Designing a minibinder against FeoA from Nonomuraea

The target is the Fe2+ transport system protein FeoA from Nonomuraea.

Target sequence: MRTVRHLTPPATVRLGRLLAGPERPRLLELGLLPGTVVRVLSRGATGGFVLAVGDTRIAIDDGTAAGLEVADA

Starting binder sequence: SLEEVLEEVEELVEAALGELAELGLPSRVRIEIEPDPKTGKATFTIILTVKRGGKIELFVVVNRFNPDDPEGVRRFIELLREFLEDIIEEAKQ

The two are predicted to dock like this:
């Protein structure tokens, strides 16, 4: 099972499911939906990731990234 | 603590808003905090809206950590600082 945490940015991936957690509703609201293509732009010095969907860029911590599954092609 | 982290967030955000204002870019921010008493963690959501030309861009931080754990706080603050610095640097180009 691959997640955003396993990616080496830059990458363009299609999201699978988002694992349960308190941040899941906000991430869905921001457009990080299962089946959506997102761009994984960078990984910061502390292990967080920056994602892009549409005109929105979203910075998430390493643990949150581990909950974003990536769909295989 | 939640209050100490929020104060630090507000300082970083206010500085970034000031830099964007100097560049002539209308911007605003919203900070949301959702504590989770079961785990001792909280989710911080920071939403920065920047208008550049006729386009509106959204820059969002969503981070979950224990605000009483100094290492978790340090990682969050550094992530936020890096994100805001990148936004400012891009805006100068």
């Amino acid at each position: 099972m691959r997640t955003v945490r396993h990616l080496t940015p830059p990458a363009t991936v299609r999201l699978g499911r988002l694992l349960a957690g308190p941040e899941r509703p906000r991430l869905l609201e921001l457009g990080l939906l299962p089946g959506t293509v997102v761009r994984v732009l960078s990984r910061g010095a502390t292990g967080g990731f920056v994602l892009a969907v549409g005109d929105t860029r979203i910075a998430i911590d390493d643990g949150t990234a581990a909950g974003l599954e990536v769909a295989d092609a | 603590s939640l209050e100490e982290v929020l104060e630090e967030v507000e300082e970083l955000v206010e500085a970034a808003l000031g830099e964007l204002a100097e560049l002539g870019l209308p911007s605003r921010v919203r900070i949301e905090i959702e504590p989770d008493p079961k785990t001792g963690k909280a989710t911080f959501t920071i939403i920065l809206t920047v208008k550049r030309g006729g386009k509106i861009e959204l820059f969002v931080v969503v981070n979950r950590f224990n605000p009483d754990d100094p290492e978790g706080v340090r990682r969050f603050i550094e992530l936020l600082r890096e994100f805001l610095e990148d936004i400012i640097e891009e805006a100068k180009q």

All structures here are computer models, and every effect on binding is predicted from them rather than measured.

The first variant changes the starting binder by I47V/F59M/R64E, and predicted binding is weaker. The binder's R64, on its third strand, lies against target P22 and E23. Glutamate stays there but brings a negative charge close to E23, a plausible source of repulsion. Binder M59 rests on target R57 as the phenylalanine does, and position 47 has no lasting contact in either form. The starting design remains the running best.

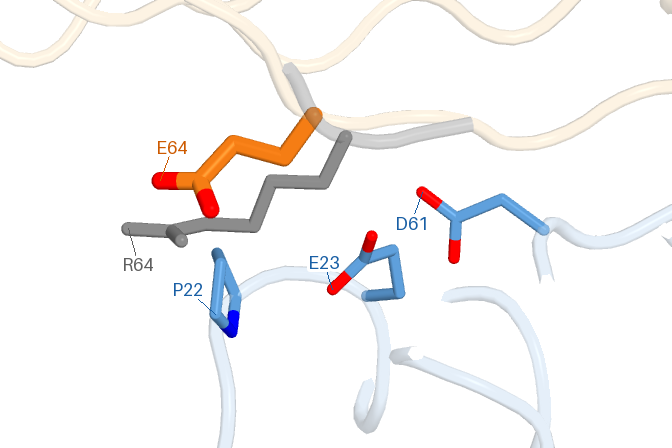
R64E beside target P22, E23 and D61, with the old side chain in gray, the new one in orange and target residues in blue. These views use one predicted model apiece and draw its polar contacts as dashes; the text goes by what most predictions agree on, which may be fewer bonds.

With L58K/V60A/R64K, computed binding goes up, and this variant becomes the running best. Binder positions 58 and 60 keep their backbone hydrogen bonds to target D55, R57 and A59, which pair the third strand with the target like neighbors in a sheet. The smaller A60 still reaches target L30 and I58. Binder K64 forms a salt bridge with target E23, and binder R30 gains one with target E29. A closer fit and better charge pairing may both contribute.

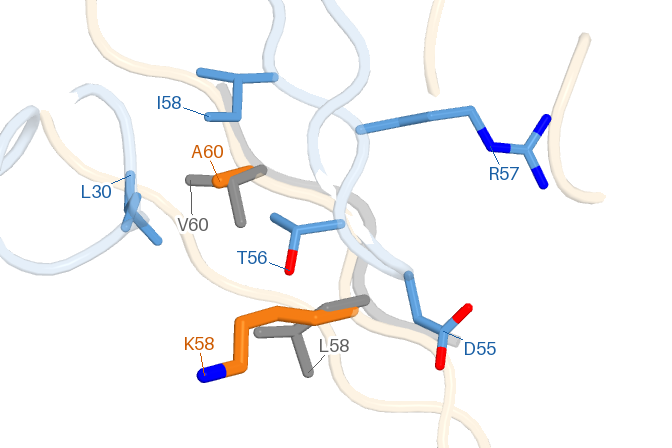
V60A and L58K with target L30, D55, T56, R57 and I58.

The variant F59M/E78D/L79H is expected to be a weaker binder and is set aside. On the binder's second helix, the shorter D78 nearly loses touch with target T46. Histidine at 79 presses against target T46, G48, A59 and I60, which leucine only grazes, so added contact need not help. Binder M59 stays on target R57. The rigid, polar histidine ring may fit poorly, although F59M is common to both weaker variants so far.

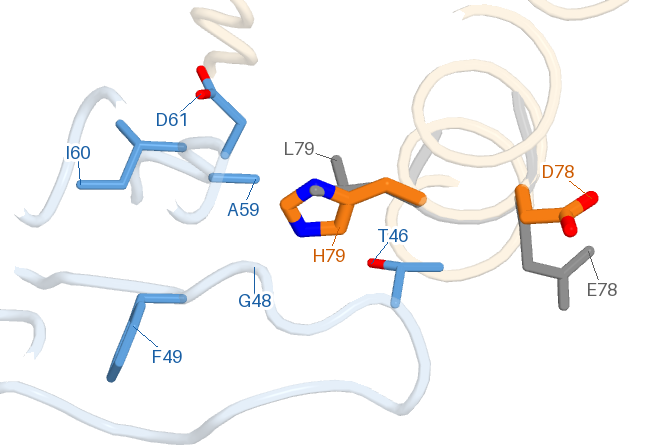
L79H and E78D with target T46, G48, F49, A59, I60 and D61.

Predicted binding is stronger with T43V/L79Q, and both mutations are carried into the running best. On the binder's second strand, valine replaces the threonine hydroxyl with a methyl group and extends its contact from target E23 to the nonpolar ring of P22. Binder Q79 trades the glancing contacts of leucine for a hydrogen bond to the backbone of target I60. Both changes make chemical sense, but this pair cannot show which matters.

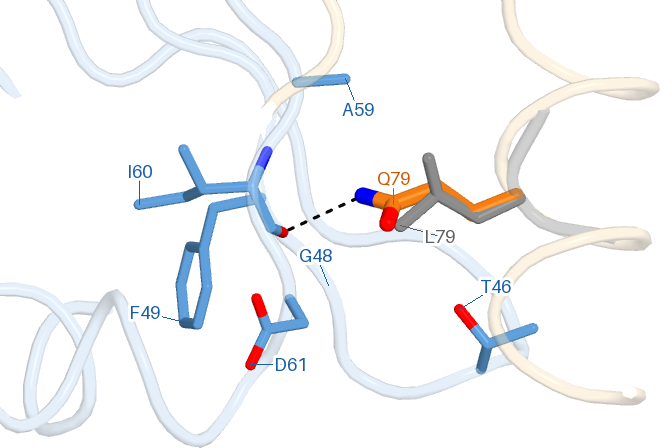
L79Q with target T46, G48, F49, A59, I60 and D61.

E34I/A42V leaves computed binding about the same, so the running best stands. On the binder's first strand, E34 gives up a salt bridge with target R26, and isoleucine only brushes target P22. Binder position 42 has no persistent contact before or after. The bridge may be dispensable because binder E32 also attends to R26.

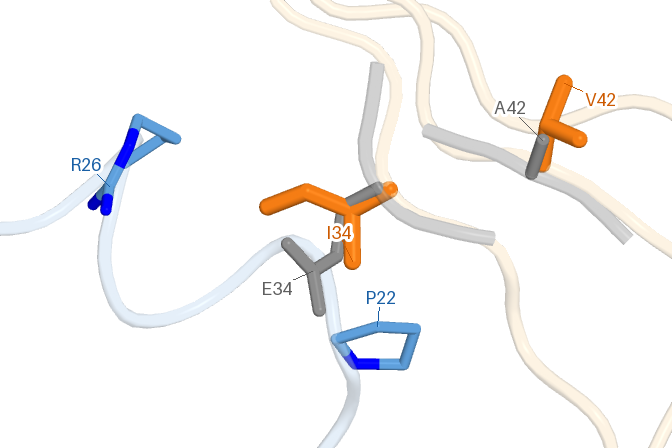
E34I and A42V with target P22 and R26.

With A60D/V62W, predicted binding is far weaker, and the variant is dropped. In the running best, binder A60 and V62 face target L30, I58 and L27 while their backbones pair with the target strand. After mutation, neither holds a contact and the binder sits in a different pose. Burying a carboxylate among nonpolar groups is costly, and tryptophan is much larger than valine, so either could disrupt the pairing.

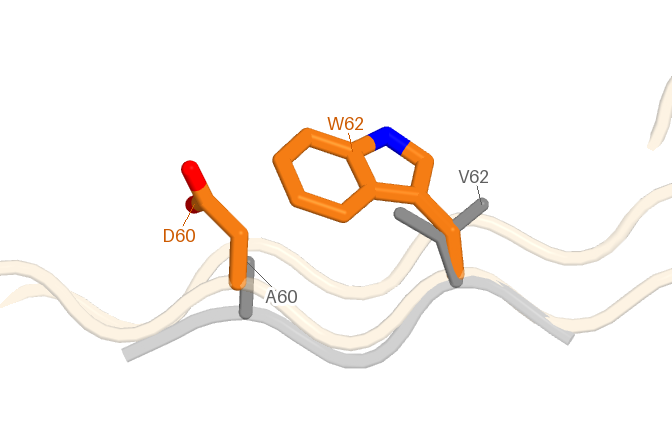
V62W and A60D, with the old binder laid onto the new pose and no target residue near enough to be drawn.

R30S/E82Q/E90K makes no appreciable difference to predicted binding and is not kept. Binder S30 loses the salt bridge to target E29, and Q82 loses a faint contact with target G44 and A45. At binder position 90, a bridge to target R57 gives way to neighboring positive charges. The contacts would suggest a penalty, but water may screen these interactions enough to make them unimportant.

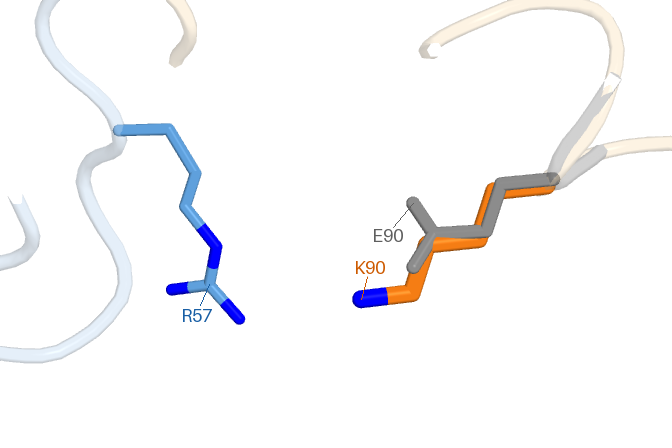
E90K with target R57.

Computed binding holds level with T45I/K58E/R75V, leaving the running best in place. Binder I45 still lies against target R26, and V75 against target T46. Despite its reversed charge, binder E58 keeps the backbone bonds to target D55 and R57 and adds a hydrogen bond to T56. Position 58 seems to work mainly through its main chain.

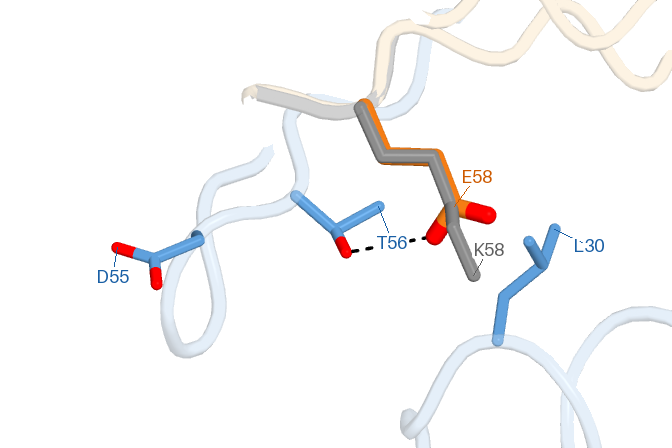
K58E with target L30, D55 and T56.

V29A/R75K is expected to bind about as well as the running best and does not replace it. Binder position 29 makes no regular contact with either side chain, and lysine at 75 meets target T46 as arginine does. The bridge from binder R30 to target E29 disappears, again without evident cost.

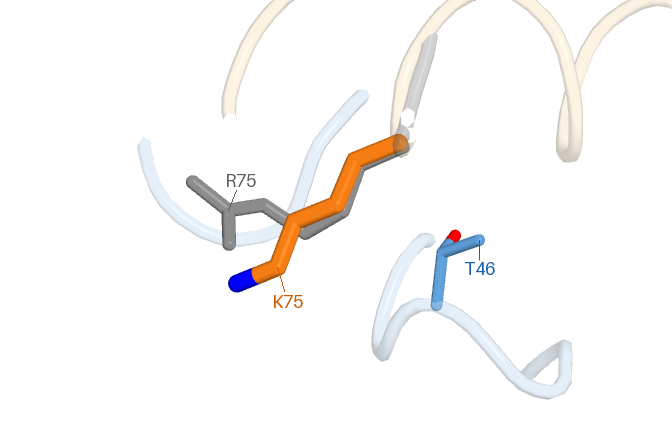
R75K with target T46.

For K58Y/N63F/E82V, predicted binding is essentially unchanged, and the mutations are left behind. Binder Y58 preserves the strand pairing, while V82 makes no lasting contact. Binder F63 spreads from target D61 onto A59 and I60, but binder Q79 loses its hydrogen bond to I60. Gain and loss may cancel, or both may be small.

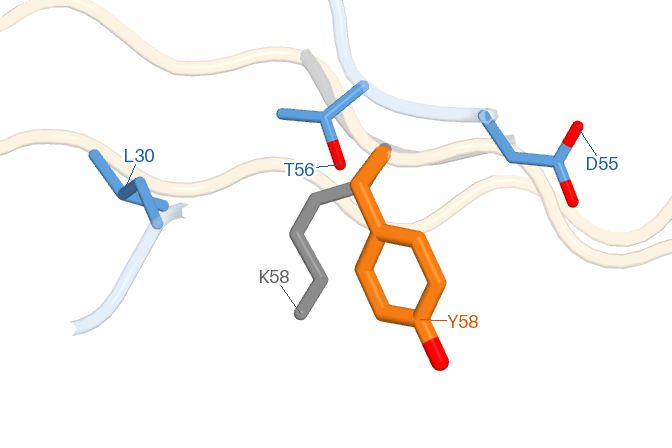
K58Y with target L30, D55 and T56.

Computed binding goes down sharply with K58N/K64Q/F83W, which is discarded. Binder N58 retains the backbone bonds, but the neutral Q64 cannot form the salt bridge with target E23. On the second helix, binder F83 covers target V50, R57 and A59, whereas the bulkier tryptophan reaches only A59. The hydrogen bond from binder Q79 also goes. Given the tolerance at 58, the lost charge and poorer aromatic fit are the likelier causes.

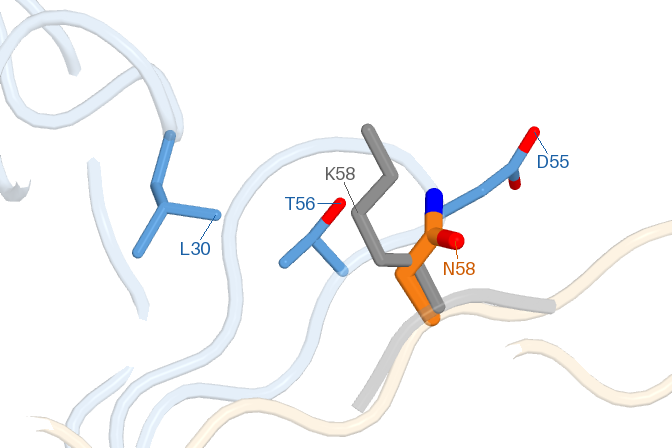
K58N with target L30, D55 and T56.

R30Q/A60V/N63M gives weaker predicted binding, and the running best is retained. Binder Q30 loses the bridge to target E29, and M63 spreads over target A59, I60 and D61, but similar changes have been tolerated. Valine at binder position 60 keeps the contacts of alanine, while binder I47 parts from target L30 and binder K64 from target P22. The branched valine may hold the surfaces apart, though this is not tested alone.

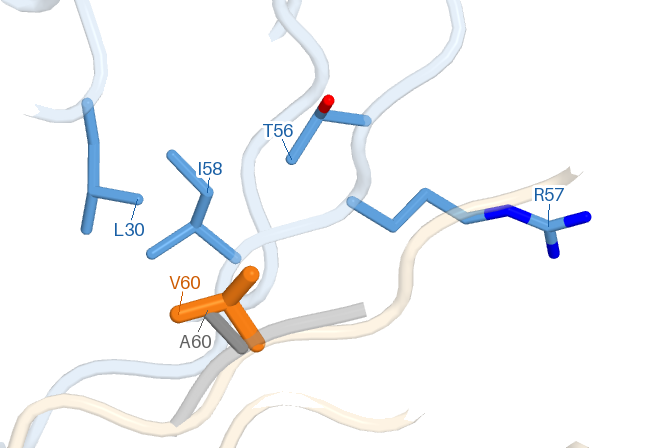
A60V with target L30, T56, R57 and I58.

With K58L/E78S, computed binding neither rises nor falls appreciably, and nothing is carried forward. Leucine at binder position 58 makes the same contacts as lysine, and the short S78 only skims target T46. Since restoring the original leucine has no apparent cost, the earlier gain from L58K/V60A/R64K probably comes from position 60 or 64.

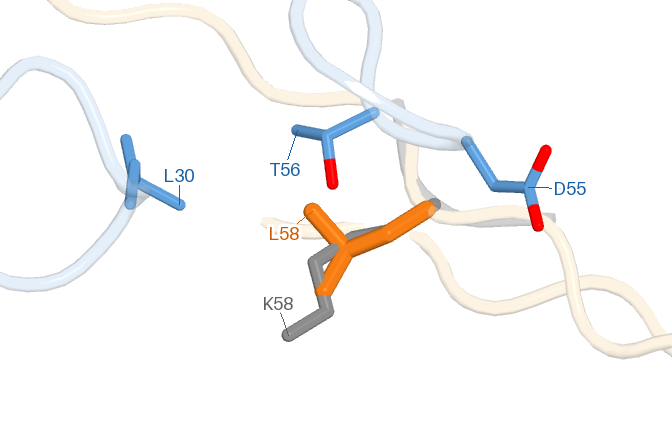
K58L with target L30, D55 and T56.

E34D/V62D/F83Y is expected to be a much weaker binder and is dropped. Binder D34 keeps the salt bridge to target R26. Binder Y83 preserves the contacts of phenylalanine and adds a hydrogen bond to the backbone of target R57. Binder D62 also stays in place, but now sets a charge against the nonpolar target L27. Stripping water from that carboxylate is the likeliest penalty, although the tyrosine cannot be cleared.

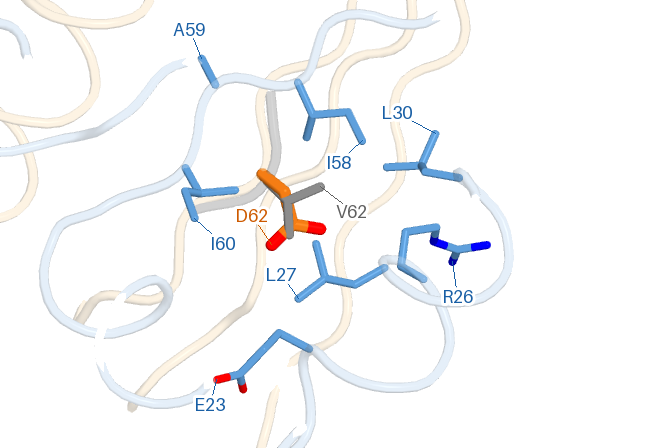
V62D with target E23, R26, L27, L30, I58, A59 and I60.

Predicted binding is about the same with I47T/R75K, so the running best stays. The smaller, more polar T47 on the binder's second strand no longer reaches target L30, while binder K75 remains on target T46. The isoleucine contact therefore seems to add little.

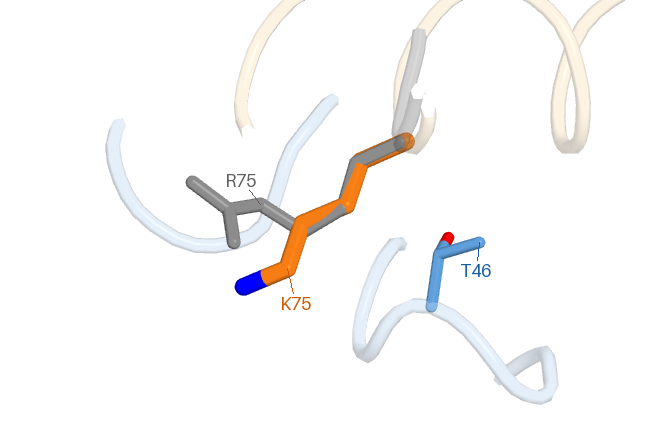
R75K with target T46.

F59L/A60L/K64R makes predicted binding far weaker and is not adopted. In the running best, these binder positions meet target R57, the L30 and I58 patch, and E23, respectively. The variant cannot be placed reliably on the target, so its contacts are unknown. Arginine at 64 is compatible with the starting interface, which makes crowding by L60 or loss of the ring at 59 a more plausible explanation.

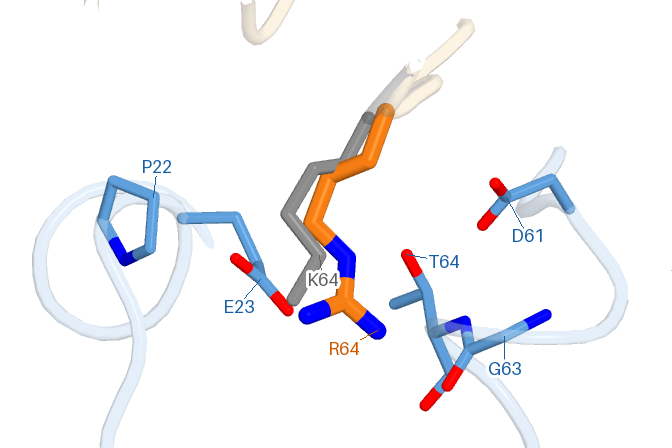
K64R with target P22, E23, D61, G63 and T64.

E32D/E57D/Q79L has no clear effect on computed binding and is not kept. Binder D32 still pairs with target R26, and binder D57 loses a marginal contact with target D55 and R57. Leucine at binder position 79 gives up the hydrogen bond to target I60. That bond thus seems optional, hinting that T43V contributes to the earlier gain from T43V/L79Q.

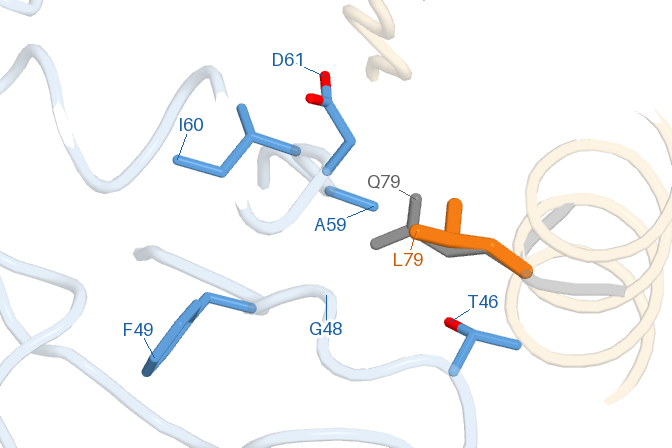
Q79L with target T46, G48, F49, A59, I60 and D61.

With E8A/R75K, predicted binding stays where it is. Position 8, on the binder's first helix, does not engage the target as either glutamate or alanine, and binder K75 again keeps the contact with target T46. The running best is unchanged.

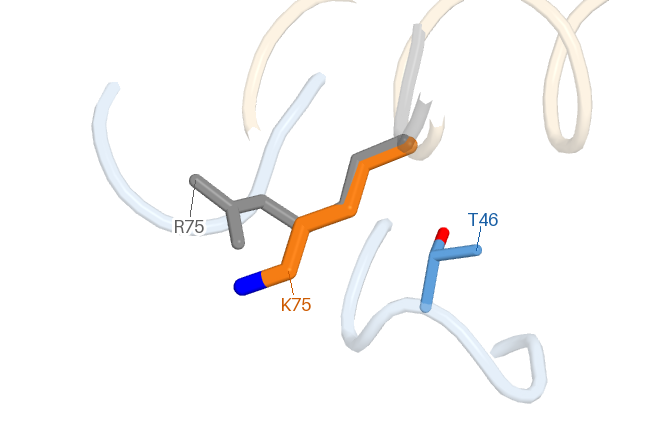
R75K with target T46.

The best design overall carries T43V/L58K/V60A/R64K/L79Q. It is expected to be a stronger binder than the starting design, and its interface is modelled with confidence.

Final binder sequence: SLEEVLEEVEELVEAALGELAELGLPSRVRIEIEPDPKTGKAVFTIILTVKRGGKIEKFAVVNKFNPDDPEGVRRFIEQLREFLEDIIEEAKQ

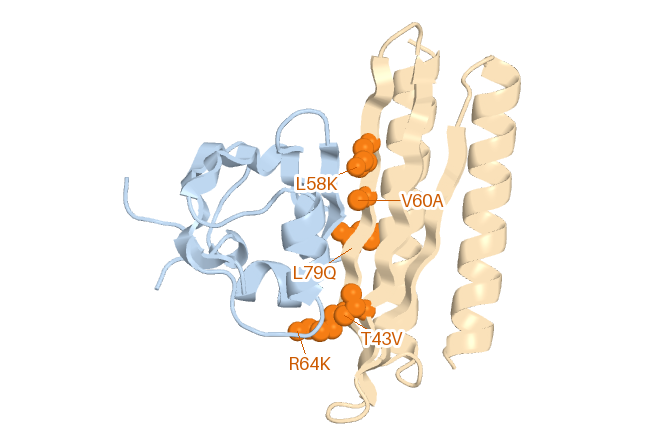
The final complex, with the target in pale blue, the binder in pale orange and the side chains that differ from the start as orange spheres.

The predictions favor a binder whose third strand pairs with the target backbone at D55, R57 and A59. Facing target L27, L30 and I58, they favor compact nonpolar side chains, with alanine at binder position 60 and valine at 62. They also favor lysine at 64 beside target E23, phenylalanine at 59 against target R57, and phenylalanine at 83 over target V50, R57 and A59. Valine at 43 suits target P22, while position 79 accepts glutamine or leucine. Because the mutations come in groups, each preference is an inference.

Binder positions 58 and 75 tolerate varied side chains, and the salt bridges from binder positions 30, 34 and 90 appear expendable. The predictions argue against charge or bulk at 60 and 62 and against losing the positive charge at 64, and they suggest caution with histidine at 79 or with replacing either phenylalanine.